Engineer: The target is cytidine deaminase from Lactobacillales: MTNEQRLLNAVKNELIDRYPTGWGGVAGVLLDTNDILTSISPDFPNEGSSVCMELGSMLEAANQNKNITHTICLVRHDEMSPLKILSPCGICLERLRFWGNDVMCALTSDSVLDLKFAKLSELQPHHWHKVY

The starting minibinder is: GGGGDEDDWERIKEYLRNRFEVLLEEALFEGKLDFDDAVMIYSMFMAVLDEMDDDDDASEEEIEEMIEAMEEMIEIIEEILA

The two are predicted to dock like this:
Amino acid sequence: MTNEQRLLNAVKNELIDRYPTGWGGVAGVLLDTNDILTSISPDFPNEGSSVCMELGSMLEAANQNKNITHTICLVRHDEMSPLKILSPCGICLERLRFWGNDVMCALTSDSVLDLKFAKLSELQPHHWHKVY
Amino acid sequence: GGGGDEDDWERIKEYLRNRFEVLLEEALFEGKLDFDDAVMIYSMFMAVLDEMDDDDDASEEEIEEMIEAMEEMIEIIEEILA
Repeated sequence: MTNEQRLLNAVKNELIDRYPTGWGGVAGVLLDTNDILTSISPDFPNEGSSVCMELGSMLEAANQNKNITHTICLVRHDEMSPLKILSPCGICLERLRFWGNDVMCALTSDSVLDLKFAKLSELQPHHWHKVY
Repeated sequence: GGGGDEDDWERIKEYLRNRFEVLLEEALFEGKLDFDDAVMIYSMFMAVLDEMDDDDDASEEEIEEMIEAMEEMIEIIEEILA
């Protein structure tokens, strides 16, 4: 089992455990220690206070002083629906740069069987920081 | 038939795709298929869906044959899970 598949499986397990019915969404990161952290976006009453699903994992990795090597985000509509992969949003891409341009991000897909990763730098090909 | 029949085929196609993908995920995550085999089976099913979408002139019989092929693939996965 590859590290990418281990990450997928860990995030899937957390999603099914935490959201056994209805909509579910969980993000995860693989650390350079081979540990996996997962996190969710709480359903806060004020949507203006909402955070990306990835943020909890990113902050915990920083708290542990560990490097993130891979990230994946999984969602499903309900327990009778297949899992989908979401690539990081623009805000999450900016935050992931803290761990470097080589962080491998899972690409948006309608199926976990189409599991592909790309470097963060490939998702931000014209980033302003590249000139430094 | 008419426009109603096309909507019925699209609903059947979407139902079969959804059921197939969920069952295939179960087989993968329960360890009854390895990842490479699951990818191959997924690709075979998607090839049938792609043919259905691309063949604007398909007869009702041809559409029914494609649906039967999808149902057979689902049954194979159900047997793997049993």

Analyst: All structures and outcomes here are computed predictions, and none has been measured.

Engineer: Is E21Y+F35W an upgrade for the binder?

Analyst: Yes, a predicted upgrade, and it becomes the working design. Binder Glu21 touches only target Pro82, while tyrosine also reaches Asp110 and Ser111. Trp35 keeps phenylalanine's contacts with target Gln5, Leu113 and Leu115 and adds Leu8. Elsewhere, binder Tyr42 gains target Asp114, while binder Ala38 and Val39 lose Leu113. The larger rings plausibly cover more surface, though neither can take the credit alone.

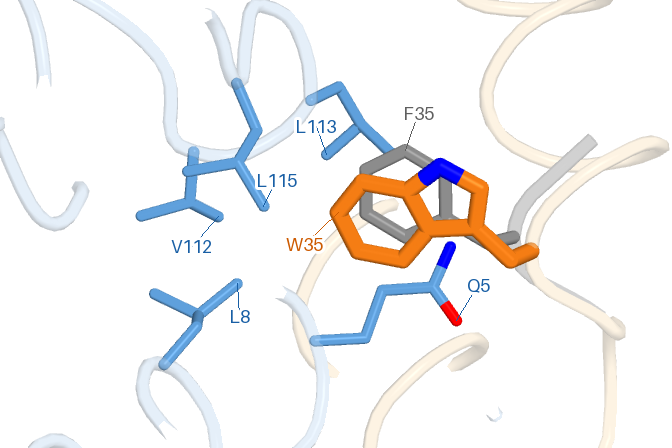
F35W beside target Gln5, Leu8, Leu113 and Leu115, with the old side chain gray, the new one orange and target residues blue. In every panel, a dashed line is a polar contact in that particular model; the description keeps to bonds found in a majority of the models.

Engineer: Does N18Q+L24F+F29M+Y42W improve predicted binding?

Analyst: No, it is predicted to bind far worse. In the working design, Asn18 rests on target Pro82, Leu24 on Leu113, Phe29 on Lys12, Leu83 and Val112, and Tyr42 on Ser111, Leu113 and Asp114. The variant cannot be placed reliably, so its contacts cannot tell us which change hurts.

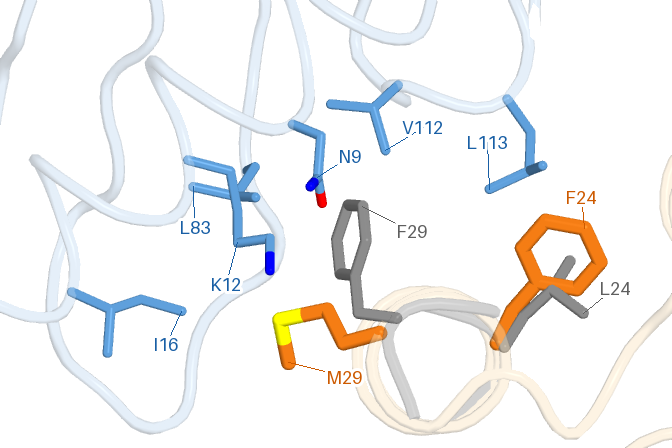
F29M+L24F overlaid on the earlier pose, near target Lys12, Leu83, Val112 and Leu113.

Engineer: Any binding penalty from V22A+Y42A?

Analyst: Yes, a large predicted penalty. Binder Ala22 keeps valine's contacts with target Ser81 and Pro82. Ala42, however, only grazes target Leu113, where tyrosine also covers Ser111 and Asp114. Binder Tyr21 trades target Asp110 for Leu113 as well. Removing the ring at 42 looks the likelier cause.

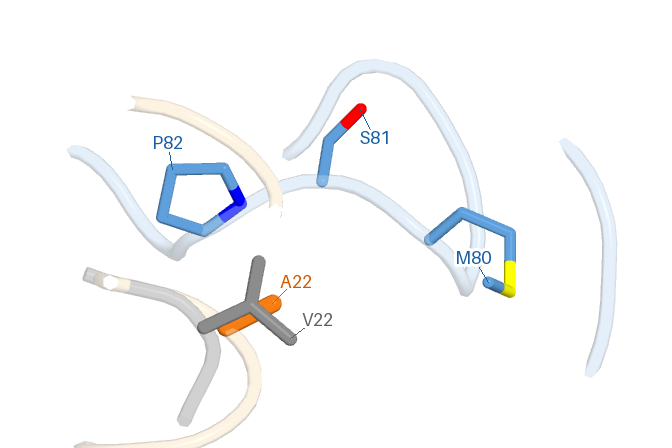
V22A beside target Met80, Ser81 and Pro82.

Engineer: Assume R17K+Y21F+V22A+L28Y is introduced. Is binding predicted to drop?

Analyst: No, it is predicted to rise, and this becomes the working design. On the binder's first helix, Arg17 has no steady partner, but Lys17 forms a salt bridge with target Asp110. Phe21 keeps tyrosine's contacts, so the hydroxyl seems dispensable. Ala22 holds target Pro82 but loses Ser81, and Tyr28 brushes target Met1, Gln5 and Asn9 where leucine brushes Leu113. Binder Phe29 gains target Leu8, and binder Ala38 regains Leu113. The charge pair may help, but it is not isolated. The presence of V22A here also points to Y42A as the previous design's problem.

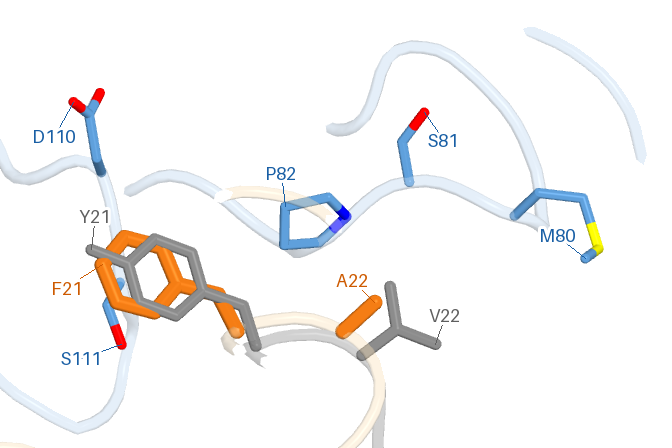
Y21F+V22A beside target Ser81, Pro82, Asp110 and Ser111.

Engineer: Evaluate the effect of A22F+Y28D+W35M+Y42K on affinity.

Analyst: Predicted affinity decreases sharply, and no dependable pose emerges. The binder gives up the Trp35 and Tyr42 rings, which both lie against target Leu113, and a bulky Phe22 may crowd target Pro82. Any of these could contribute.

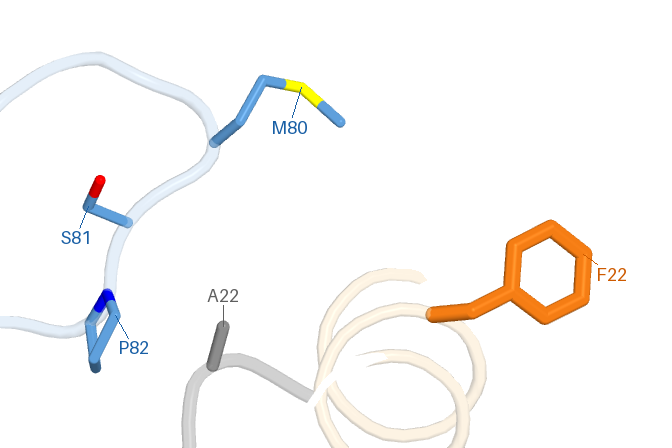
A22F overlaid on the earlier pose, near target Met80, Ser81 and Pro82.

Engineer: Tighter or looser after F21I+E25R+W35E+Y42L?

Analyst: Much looser, by prediction, with the binder's placement uncertain. In the working design, Glu25 lies against target Pro82, Leu83 and Val112 and hydrogen-bonds to the Leu83 backbone. Arginine's side chain cannot accept such a bond, but the simultaneous loss of rings at 21, 35 and 42 could matter as much.

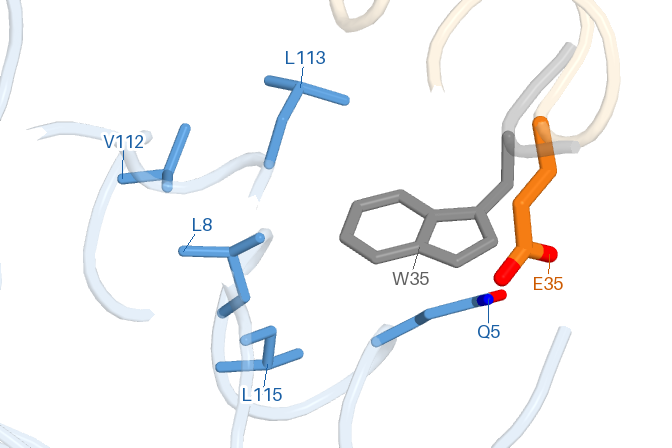
W35E overlaid on the earlier pose, near target Gln5, Leu8, Leu113 and Leu115.

Engineer: Is D53E+E78Q an upgrade?

Analyst: No, more of a predicted sidegrade, so the working design stands. These positions on the binder's second and third helices have no lasting target contact before or after, which probably explains the indifference.

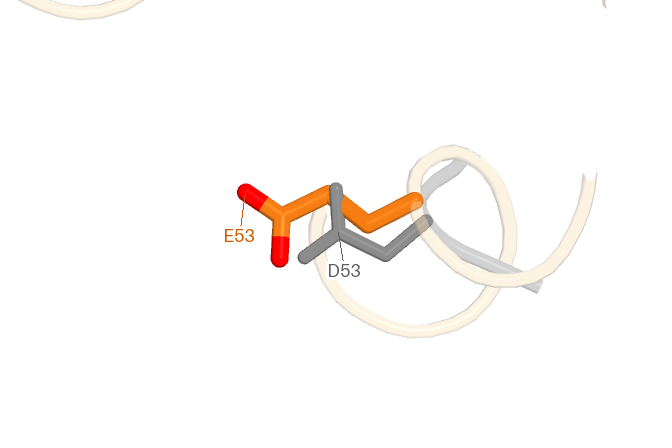
D53E, with no target residue close enough to draw.

Engineer: Does K17H+F21T+W35F+Y42N improve predicted binding?

Analyst: No, it is expected to bind far worse. Binder His17 loses the salt bridge to target Asp110, and Thr21 keeps target Pro82 but drops Asp110 and Ser111. Phe35 no longer reaches target Leu8, and Asn42 only skims target Ser111 and Leu113. Binder Ala22 also comes off Pro82. Smaller side chains appear to thin the whole interface.

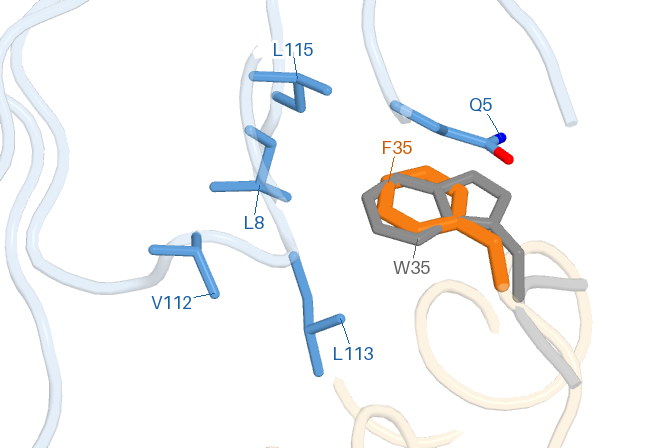
W35F beside target Gln5, Leu8, Leu113 and Leu115.

Engineer: Any binding penalty from F21Q+E25I+F29W+Y42I?

Analyst: Yes, a heavy predicted penalty, with no trustworthy pose to inspect. Isoleucine cannot reproduce binder Glu25's hydrogen bond to target Leu83, and the rings at 21 and 42 that meet target Ser111 are gone. Whether tryptophan could fit at 29 on its own remains open.

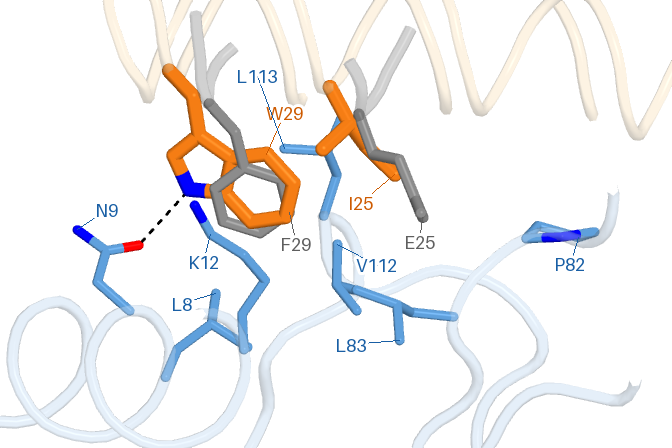
F29W+E25I near target Leu8, Lys12, Pro82, Leu83 and Val112.

Engineer: Assume N18D+D56P is introduced. Is binding predicted to drop?

Analyst: No, it is predicted to stay level, and the changes are not kept. Binder Asp18 touches target Pro82 just as the similarly shaped asparagine does. Position 56, in a binder loop, has no steady target contact either way. Binder Glu25 loses target Val112 at no evident cost.

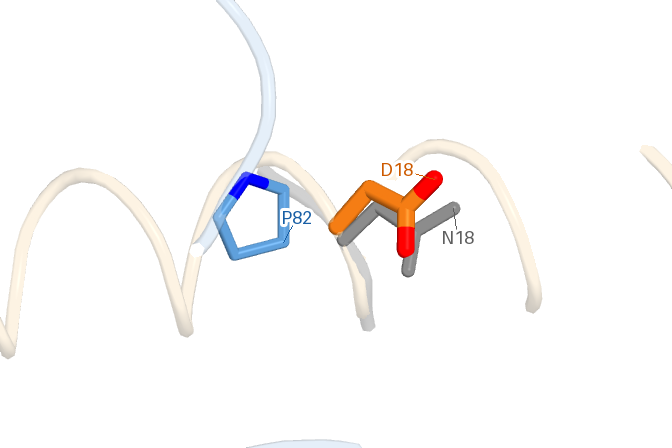
N18D beside target Pro82.

Engineer: Evaluate the effect of F21Y+Y28F+A38L+Y42E on affinity.

Analyst: Computed affinity decreases greatly, and the binder finds no convincing position. Tyrosine at 21 is acceptable in an earlier working design, so suspicion falls more on the second helix. There, Glu42 replaces a ring with negative charge near target Asp114, and Leu38 may crowd target Leu113.

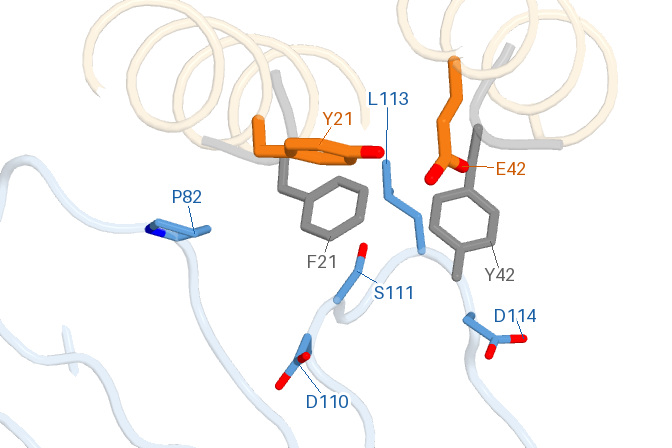
F21Y+Y42E near target Pro82, Asp110, Ser111, Leu113 and Asp114.

Engineer: Tighter or looser after N18D+M46I?

Analyst: Neither, really, in the prediction, so the working design stays. Binder Asp18 again keeps the contact with target Pro82, and neither methionine nor isoleucine at 46, on the second helix, engages the target steadily.

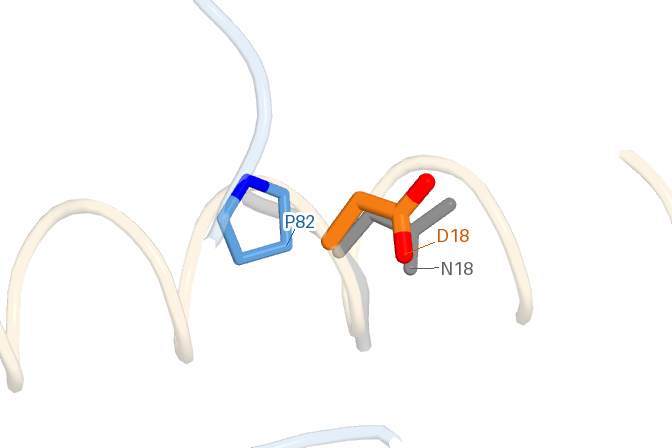
N18D next to target Pro82.

Engineer: Is F21Y+E25I+F29Y+W35A an upgrade?

Analyst: No, a large predicted downgrade, with the pose unresolved. Binder Ala35 is probably too small to span target Leu8, Leu113 and Leu115 as tryptophan does. Ile25 forfeits the backbone hydrogen bond, and Tyr29 brings a hydroxyl to a largely nonpolar patch. Their shares cannot be separated.

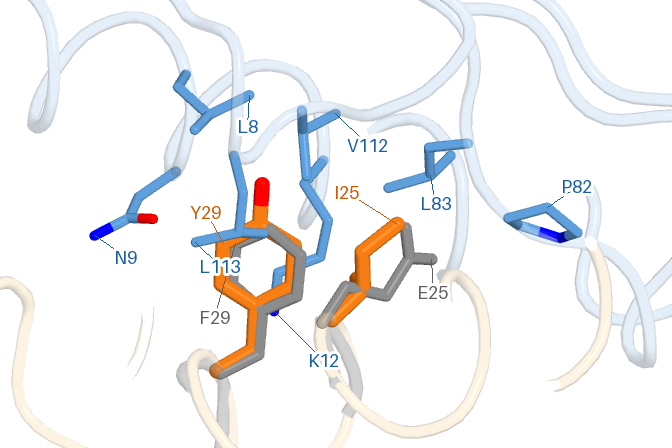
F29Y+E25I overlaid on the earlier pose, near target Leu8, Lys12, Pro82, Leu83 and Val112.

Engineer: Does N18D+D37E improve predicted binding?

Analyst: No, modelled binding stays about the same, and neither change is carried forward. Binder position 18 still meets target Pro82, while 37, on the second helix, keeps its charge and remains without a steady target partner.

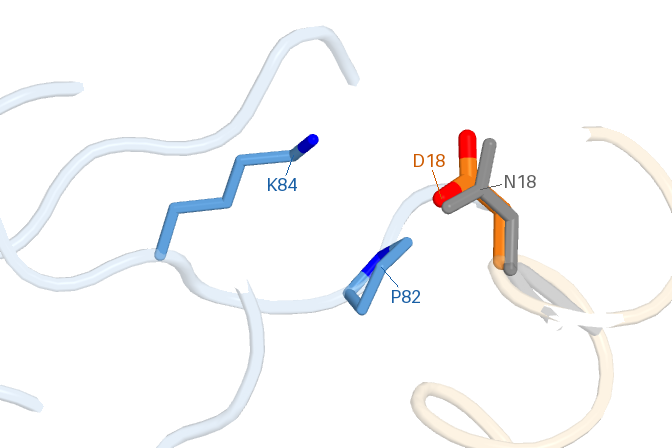
N18D near target Pro82 and Lys84.

Engineer: Any binding penalty from K17L+E25F?

Analyst: Yes, a severe one is predicted, and no reliable complex forms. Nonpolar side chains can supply neither binder Lys17's salt bridge to target Asp110 nor Glu25's hydrogen bond to target Leu83. Earlier designs dock without that bridge, so I suspect E25F more.

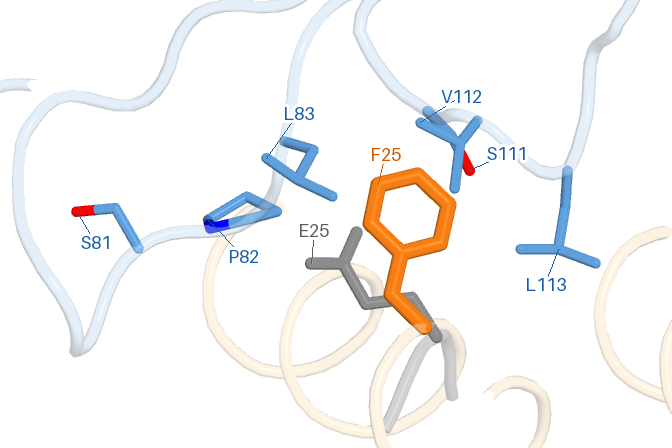
E25F overlaid on the earlier pose, near target Pro82, Leu83 and Val112.

Engineer: Assume Y28L+W35E is introduced. Is binding predicted to drop?

Analyst: Yes, it is predicted to drop steeply. Binder Glu35 holds none of tryptophan's contacts with target Gln5, Leu8, Leu113 and Leu115. Binder Phe29 also loses target Leu8 and Val112, and binder Ala38 loses Leu113. Position 28 merely returns to its starting leucine and a glancing contact with Leu113, so the likelier cause is swapping a broad ring for a charge among the target's leucines.

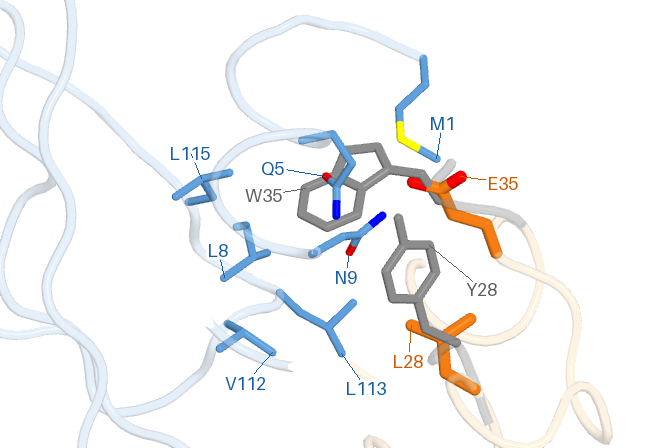
W35E+Y28L near target Met1, Gln5, Leu8, Leu113 and Leu115.

Engineer: Evaluate the effect of N18V+F29V on affinity.

Analyst: Predicted affinity decreases markedly, and the placement becomes unreliable. Binder Phe29 spans Leu8 and Lys12 on a target helix and Leu83 and Val112 on target loops. Valine is probably too short for that, although branching at binder position 18, beside target Pro82, may also hurt.

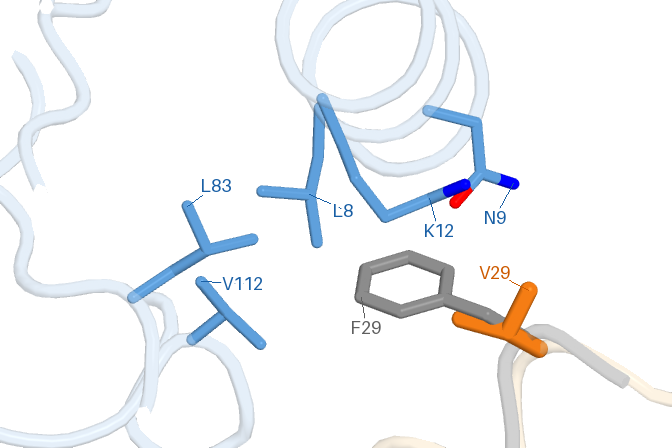
F29V near target Leu8, Lys12, Leu83 and Val112.

Engineer: Tighter or looser after F21E+F29Q?

Analyst: Far looser is the prediction, again without a credible pose. Binder Gln29 puts a polar amide where the ring meets target Leu8, Leu83 and Val112, and Glu21 brings negative charge near target Asp110. The starting design docks with Glu21, which suggests that F29Q matters, though both may contribute.

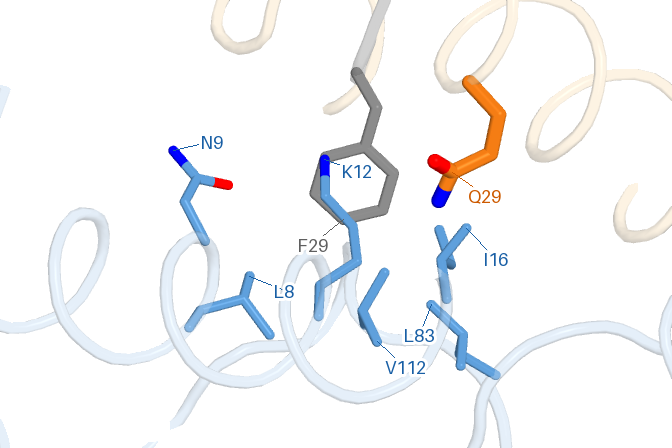
F29Q near target Leu8, Lys12, Leu83 and Val112.

Engineer: Which design comes out best overall?

Analyst: The working design, carrying R17K+E21F+V22A+L28Y+F35W relative to the start. It is predicted to bind better than the starting design, with a confidently modelled interface. Its sequence is: GGGGDEDDWERIKEYLKNRFFALLEEAYFEGKLDWDDAVMIYSMFMAVLDEMDDDDDASEEEIEEMIEAMEEMIEIIEEILA

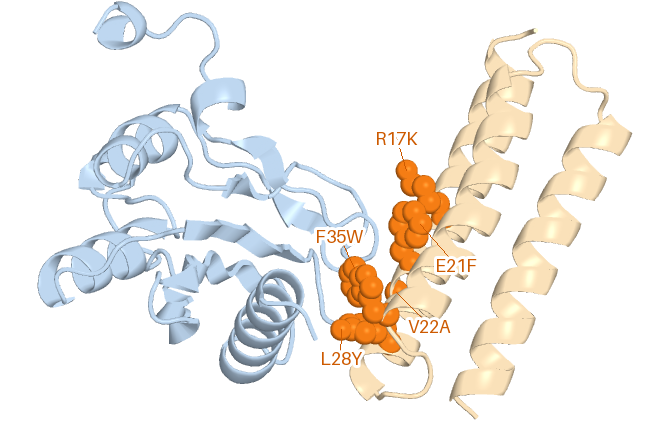
The final complex, with the target pale blue, the binder pale orange and side chains that differ from the start as orange spheres.

Engineer: What does this target want from a binder?

Analyst: The predictions favor aromatic side chains from the binder's first two helices. Phe21, or tyrosine there, covers target Pro82, Asp110 and Ser111. Phe29 spans target Leu8, Lys12, Leu83 and Val112. Trp35 lies on target Gln5, Leu8, Leu113 and Leu115, and Tyr42 on target Ser111, Leu113 and Asp114.

Alongside the rings, they favor binder Glu25 for the target's Leu83 backbone and Lys17 for target Asp110. Binder Leu24 and Ala38 add nonpolar contact with target Leu113, and alanine suffices at 22. Position 18 accepts asparagine or aspartate, and the changes at 37, 46, 53, 56 and 78 bring no predicted gain.

Because the changes come in groups, each position's role is an inference. Still, the predictions argue against shrinking the rings, replacing them with charged or small polar side chains, or giving up Glu25.